# Fitting a nanobody to a helical face of a DUF47 protein

A surface that mixes hydrocarbon with charge poses an awkward problem, because a binder has to cover the nonpolar patches without stripping water from charged groups it cannot pair. The site on this DUF47 family protein from Thermoprotei is such a surface, with leucine, valine, isoleucine and phenylalanine lying on helices among lysines, an arginine and acidic residues.

The target sequence is: MNYSNEDPVEKFAEIARLVVHLEQAYDITDELSRSPDKYEDSLAKLSRLAVKVLKDIDDKIDELKESQEKSSESSNIESKLNKLKTAKTLMINFNERLETLFRYLRELENSDRNKRNKEIKRLAALMIAPDKSSLIVKEIMEG

The starting binder, a 113-residue nanobody, is: DVQLQASGGGSVQAGGSLRLSCVASQNISSFYMMGWYRQVPGSQRERVALIASLFSEYAGSVEGRFTISRDNAKNSIYLQMNNLKPEDSAVYYCRASSFDSYWGQGTQVTVSS

Structure prediction before any mutation:
Amino acid sequence: MNYSNEDPVEKFAEIARLVVHLEQAYDITDELSRSPDKYEDSLAKLSRLAVKVLKDIDDKIDELKESQEKSSESSNIESKLNKLKTAKTLMINFNERLETLFRYLRELENSDRNKRNKEIKRLAALMIAPDKSSLIVKEIMEG
Amino acid sequence: DVQLQASGGGSVQAGGSLRLSCVASQNISSFYMMGWYRQVPGSQRERVALIASLFSEYAGSVEGRFTISRDNAKNSIYLQMNNLKPEDSAVYYCRASSFDSYWGQGTQVTVSS
Repeated sequence: MNYSNEDPVEKFAEIARLVVHLEQAYDITDELSRSPDKYEDSLAKLSRLAVKVLKDIDDKIDELKESQEKSSESSNIESKLNKLKTAKTLMINFNERLETLFRYLRELENSDRNKRNKEIKRLAALMIAPDKSSLIVKEIMEG
Repeated sequence: DVQLQASGGGSVQAGGSLRLSCVASQNISSFYMMGWYRQVPGSQRERVALIASLFSEYAGSVEGRFTISRDNAKNSIYLQMNNLKPEDSAVYYCRASSFDSYWGQGTQVTVSS
């Protein structure tokens, strides 16, 4: 299947509310609302953010593994490694749902442009629904 | 374990073109990013290009001359290198990143004046 058989917009918005900072979410949703025909550019910005975060996580994991070889604090380092692996899994899932959303909107662009525009507006609304921003990834990278 | 096989290197005169290929031993749709790096002796390995699902990026020194692409059906990425310059001479490596990251064996590119 090219996307989840439930709802690609809601599936992506769900994970985006967990990982995208609220200010970035407002910026992206403004773009989507004002220029739905340029949705590919807006989604590409989110993809770049995800890849940057994933690269930073990999770098931190490498640093911690080197420290683990030289430190008696192995339990503290292992706890940090587990948090980073959890964040990595979350960001990989974010990227997968983003791909599924992109394919879905591309299919609509070719077959039903009015529905595509409605779905983009629904995405924008769902991405900024209730402020439960967990800075899980940021806390792990700073911690 | 993931294996990456890079190929397509060789010798060419300045201004020429080469196309590098990297074939993965598994489905490349599982990687969030793949890319090409290069290294000359005595220097750090530098990123030349990367490709993700929605974008590609290039080092400034190759922008406009190199193009990265992917073919999921062949589990491959490619680097089309045009208007090659002597400073492009290096060993080129492909990389694939998922939960783990993997490197291919290098392929030598030599550009003569």

Numbering runs sequentially along each chain, with no antibody scheme applied. All structures and binding changes here are computed predictions, and none is measured.

In the starting model, the binder's CDR2 lays Leu54 and Phe55 against the target, flanked by the polar Ser53 and Glu57. Tyr32 in CDR1 reaches the target's Leu54, Asp58 and Ile92, while Ser98 and Phe99 in CDR3 meet its Lys88. Both chains have a Leu54, so the two need keeping apart.

## 1. Leu54Thr

With Leu54Thr, the predicted interface is far poorer than that of the starting design. The binder's leucine nestles among the target's Leu43, Ala44, Ser47 and Phe102, whereas the threonine variant cannot be placed reliably at all. Threonine is shorter and carries a hydroxyl, so it presumably fills this largely nonpolar patch badly.

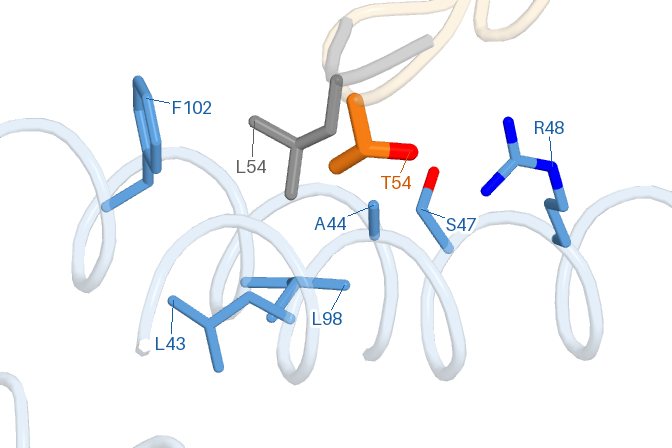
Leu54Thr laid onto the earlier pose, with the old side chain gray, the new one orange, and target residues including Leu43, Ala44 and Phe102 blue. Here and below, any dashes link polar atoms that lie close in one sampled model; the text goes by what most predictions agree on, which may be fewer bonds.

## 2. Ser98Pro

With Ser98Pro, the binder likely ranks below the starting design, which remains the best so far. Ser98 in CDR3 hydrogen-bonds through its backbone to the target's Lys88, and with proline the complex has no dependable pose. Proline's ring restricts the backbone, which may deny the loop the shape it needs here.

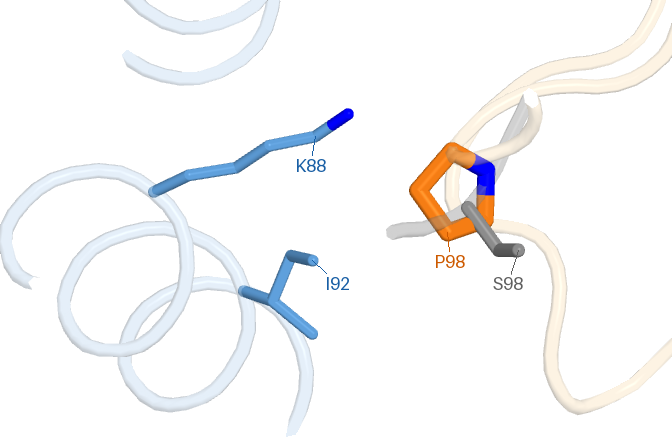
Ser98Pro laid onto the earlier pose, beside the target's Lys88 and Ile92.

## 3. Ser98Gly

Ser98Gly, at the same position, is predicted to help binding and is carried forward. Glycine keeps the backbone hydrogen bond to the target's Lys88, so the contacts show no obvious gain. Taken with the proline result, this suggests that the loop benefits from backbone freedom and has little use for the serine side chain.

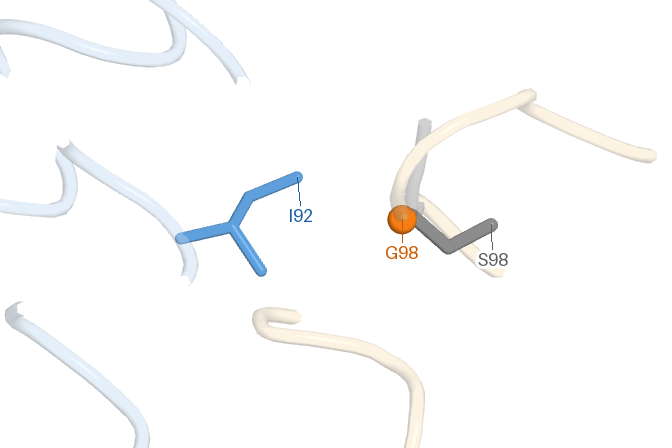
Ser98Gly beside the target's Ile92.

## 4. Ser97Asp

For Ser97Asp, the predicted affinity improves, and the replacement joins Gly98 in the best design so far. Neither residue at this CDR3 position makes a lasting contact with the target. Elsewhere, the binder's Ser53 gains a hydrogen bond to the target's Asn95 and its Phe99 settles against Lys88, while its Leu54 loses a contact with the target's Leu98. The benefit looks indirect, perhaps through the way the loop sits.

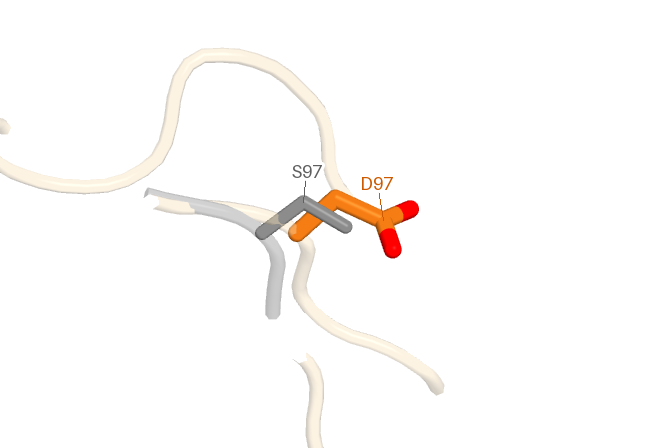
Ser97Asp, with no target residue near enough to draw.

## 5. Tyr32Gly

Swapped into the best design so far, Tyr32Gly severely impairs predicted binding. The CDR1 tyrosine rests on the target's Leu54 and hydrogen-bonds to Asp58. Glycine can offer neither ring nor hydroxyl, and the binder's placement becomes uncertain. A large side chain seems necessary, though removing everything at once cannot tell us which part matters.

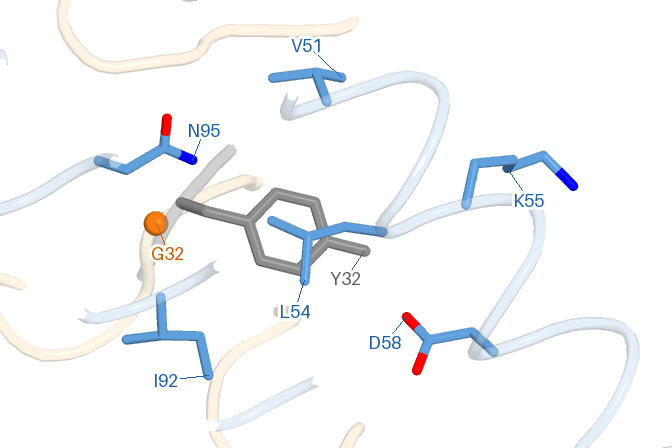
Tyr32Gly among target residues including Leu54, Asp58 and Ile92.

## 6. Ser29Asp

The modelled interface with Ser29Asp is about as good as that of the best design so far, so serine stays. Both residues merely graze the target's Glu96, and the binder's Leu54 regains its contact with the target's Leu98. This edge of CDR1 is probably exposed enough for water to screen the two acids.

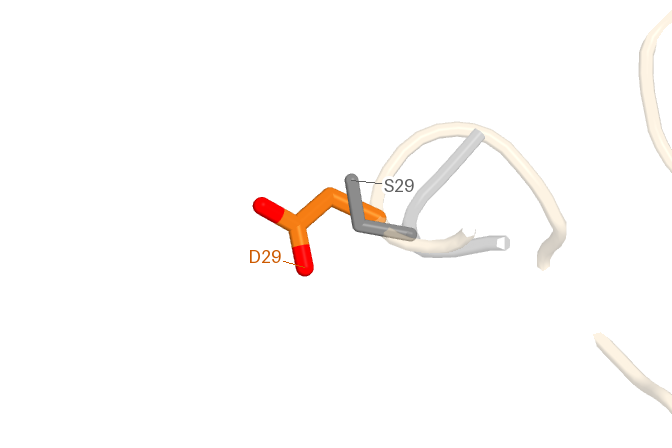
Ser29Asp, with no target residue close enough to show.

## 7. Phe55Gln

With Phe55Gln, the binder likely ranks below the best design so far. The CDR2 phenylalanine spreads across the target's Ser47, Arg48 and Val51, while glutamine retains only Arg48. Its neighbours suffer too: the binder's Glu57 loses its salt bridge to Arg48, Ser53 its bond to Asn95, and Leu54 its contact with Leu43. New contacts, including a salt bridge from framework Arg47 to the target's Asp59, do not compensate. The broad ring appears to help seat the whole loop.

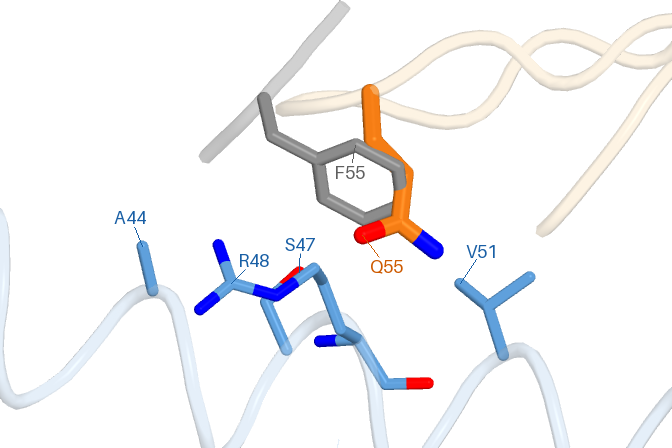
Phe55Gln against the target's Ala44, Ser47, Arg48 and Val51.

## 8. Phe99Ile

Phe99Ile makes little difference to predicted binding and is not kept. The CDR3 phenylalanine lies against the target's Lys85, Lys88 and Ile92. Isoleucine gives up the packing on both lysines but preserves the Ile92 contact and the backbone hydrogen bond to Lys88. Those two may be all that this position needs to supply.

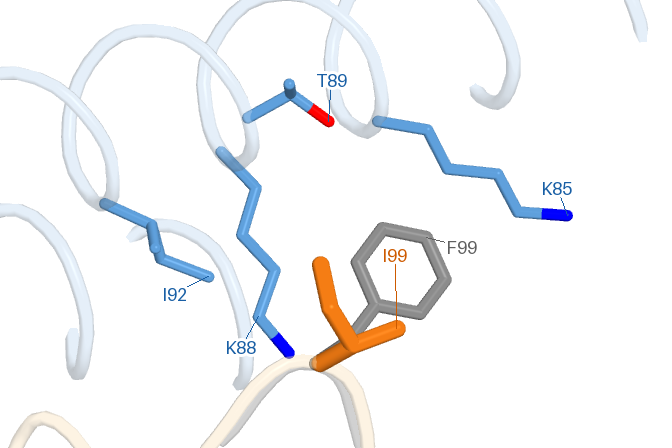
Phe99Ile near the target's Lys85, Lys88, Thr89 and Ile92.

## 9. Glu57Arg

For Glu57Arg, the predicted affinity declines sharply. The glutamate in CDR2 forms a salt bridge with the target's Arg48, and the arginine finds no stable partner. Reversing the charge both removes an attraction and probably introduces a repulsion, and this design cannot separate the two costs.

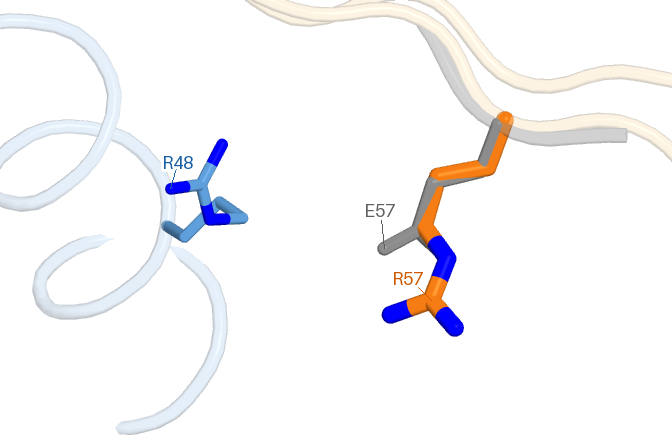
Glu57Arg beside the target's Arg48.

## 10. Ser56Leu

Introducing Ser56Leu leaves computed binding essentially unaltered, and it is not carried forward. This CDR2 serine only brushes the target's Arg48, while the leucine variant makes a backbone hydrogen bond to it. The binder's Leu54 picks up the target's Leu98, but framework Arg70 loses a salt bridge to the target's Glu99. The added hydrocarbon itself finds nothing to cover.

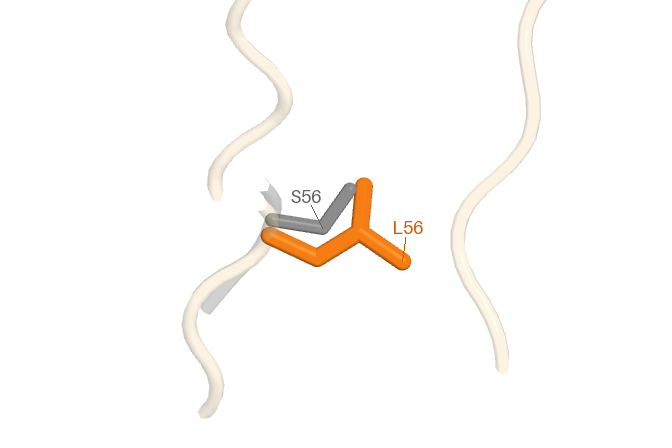
Ser56Leu, with no target residue within drawing range.

## 11. Ala52Leu

Ala52Leu gives a predicted interface far worse than that of the best design so far. The CDR2 alanine sits just at the reach of the target's Ser47 and Val51, and leucine presses directly onto Val51. The binder's Leu54 also gains the target's Leu98, but Tyr32 loses its hydrogen bond to Asp58, Met33 its packing on Lys55, and Ser53 its bond to Asn95. The extra bulk plausibly acts as a wedge, making one contact while prising others apart.

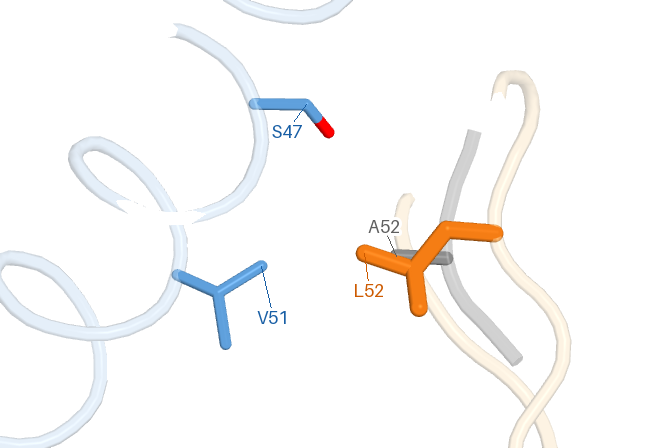
Ala52Leu facing the target's Ser47 and Val51.

## 12. Ser53Arg

With Ser53Arg, the binder likely ranks alongside the best design so far, which keeps its serine. That CDR2 serine hydrogen-bonds to the target's Asn95 and Glu99. Arginine lies along Asn95, Glu96 and Glu99 and forms salt bridges with both glutamates, while the binder's Leu54 trades the target's Ala44 for Leu98 and Glu99. The cost of desolvating the charges and ordering a long side chain may cancel what the ion pairs offer.

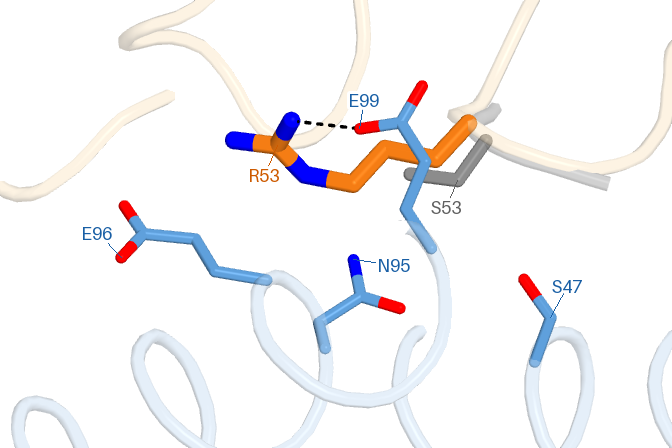
Ser53Arg near the target's Ser47, Asn95, Glu96 and Glu99.

## 13. Met33Glu

Met33Glu is not expected to change binding appreciably, so methionine stays. In CDR1, it leans on the target's Lys55, whereas glutamate forms a salt bridge with the same residue. Lysine offers both a hydrocarbon stem and a charged tip, and the two ways of engaging it seem to be worth about the same.

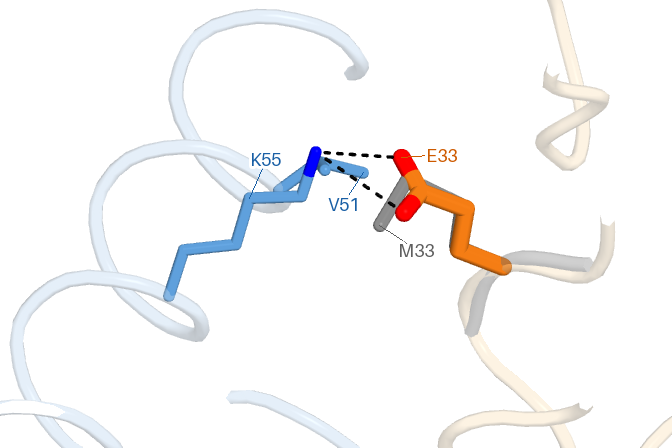
Met33Glu beside the target's Val51 and Lys55.

## 14. Ser56Tyr

For Ser56Tyr, the predicted affinity holds steady, and the replacement is set aside. Like serine, tyrosine makes only glancing contact with the target's Arg48. Since leucine is tolerated as well, this side chain probably points toward solvent.

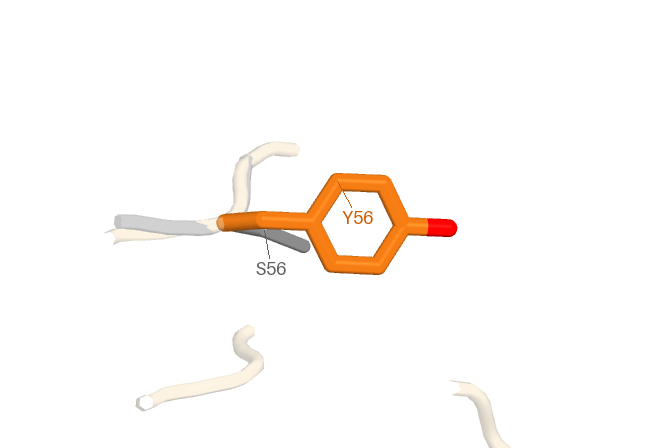
Ser56Tyr, with no target residue near enough to appear.

## 15. Phe55Pro

Placed in the best design so far, Phe55Pro greatly weakens predicted binding. Proline keeps none of the ring's contacts with the target's Ser47, Arg48 and Val51, and the binder shifts on the surface. Its Leu54 leaves the target's Leu43 and Ala44, and Met33 leaves Lys55. Gains such as a salt bridge from the binder's Asp97 to Lys55 do not rescue it. As with glutamine, losing the ring seems to unseat CDR2, and proline's backbone constraint may add to the damage.

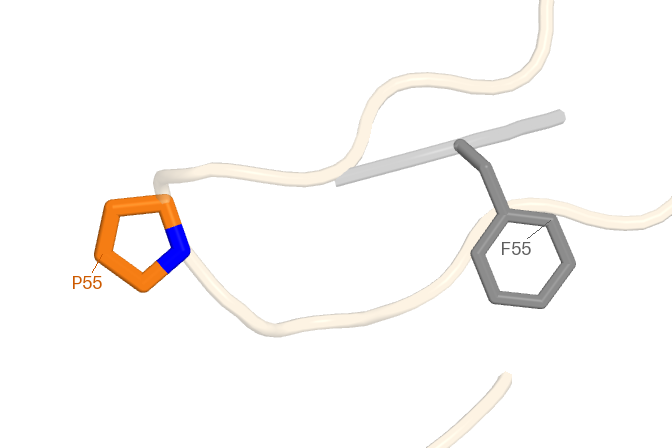
Phe55Pro with the old binder laid onto the new pose, and no target residue close enough to draw.

## 16. Tyr32Trp

The predicted interface with Tyr32Trp is better than that of the best design so far, and the replacement is kept. Tyrosine touches the target's Leu54 and hydrogen-bonds to Asp58, while tryptophan gives up that bond and covers Val51, Leu54, Lys55 and Ile92. The binder's Gly98 also loses its backbone bond to Lys88. Together with the glycine result, this suggests that nonpolar coverage matters more here than the hydroxyl does.

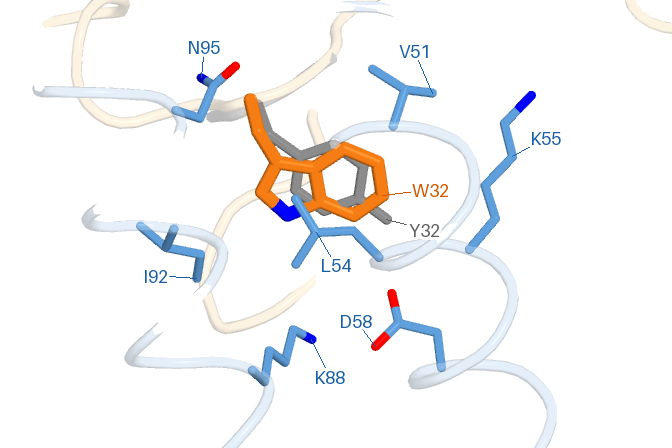
Tyr32Trp among target residues including Val51, Leu54, Lys55 and Ile92.

## What this target wants from a binder

The best design overall is Tyr32Trp/Ser97Asp/Ser98Gly, which has a confidently modelled interface and is predicted to bind far better than the start.

Its sequence is: DVQLQASGGGSVQAGGSLRLSCVASQNISSFWMMGWYRQVPGSQRERVALIASLFSEYAGSVEGRFTISRDNAKNSIYLQMNNLKPEDSAVYYCRADGFDSYWGQGTQVTVSS

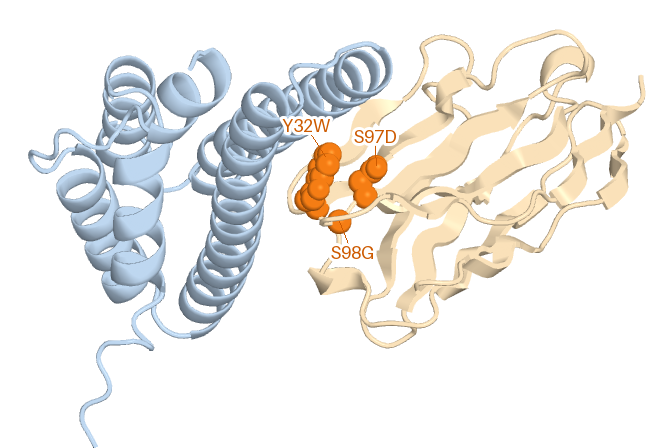
The final complex, with the target pale blue, the binder pale orange, and side chains that differ from the start as orange spheres.

The predictions favor three hydrophobic anchors on the binder: tryptophan at 32 over the target's Val51, Leu54, Lys55 and Ile92, leucine at 54 against Leu43, Ala44 and Phe102, and phenylalanine at 55 across Ser47, Arg48 and Val51. Beside them, they favor a small residue at 52 and an acid at 57 to pair with the target's Arg48.

In CDR3, they prefer glycine at 98 and aspartate at 97, although the contacts do not fully explain either, and Asp97 ends up near the like charge of the target's Asp58. Position 99 accepts either phenylalanine or isoleucine against the target's Ile92, with its backbone bonded to Lys88.

The changes to avoid are smaller or more polar anchors, bulk at 52, a positive charge at 57, and proline at 55 or 98. Positions 29, 33, 53 and 56 tolerate the replacements tried, but even new salt bridges at 33 and 53 bring no predicted gain.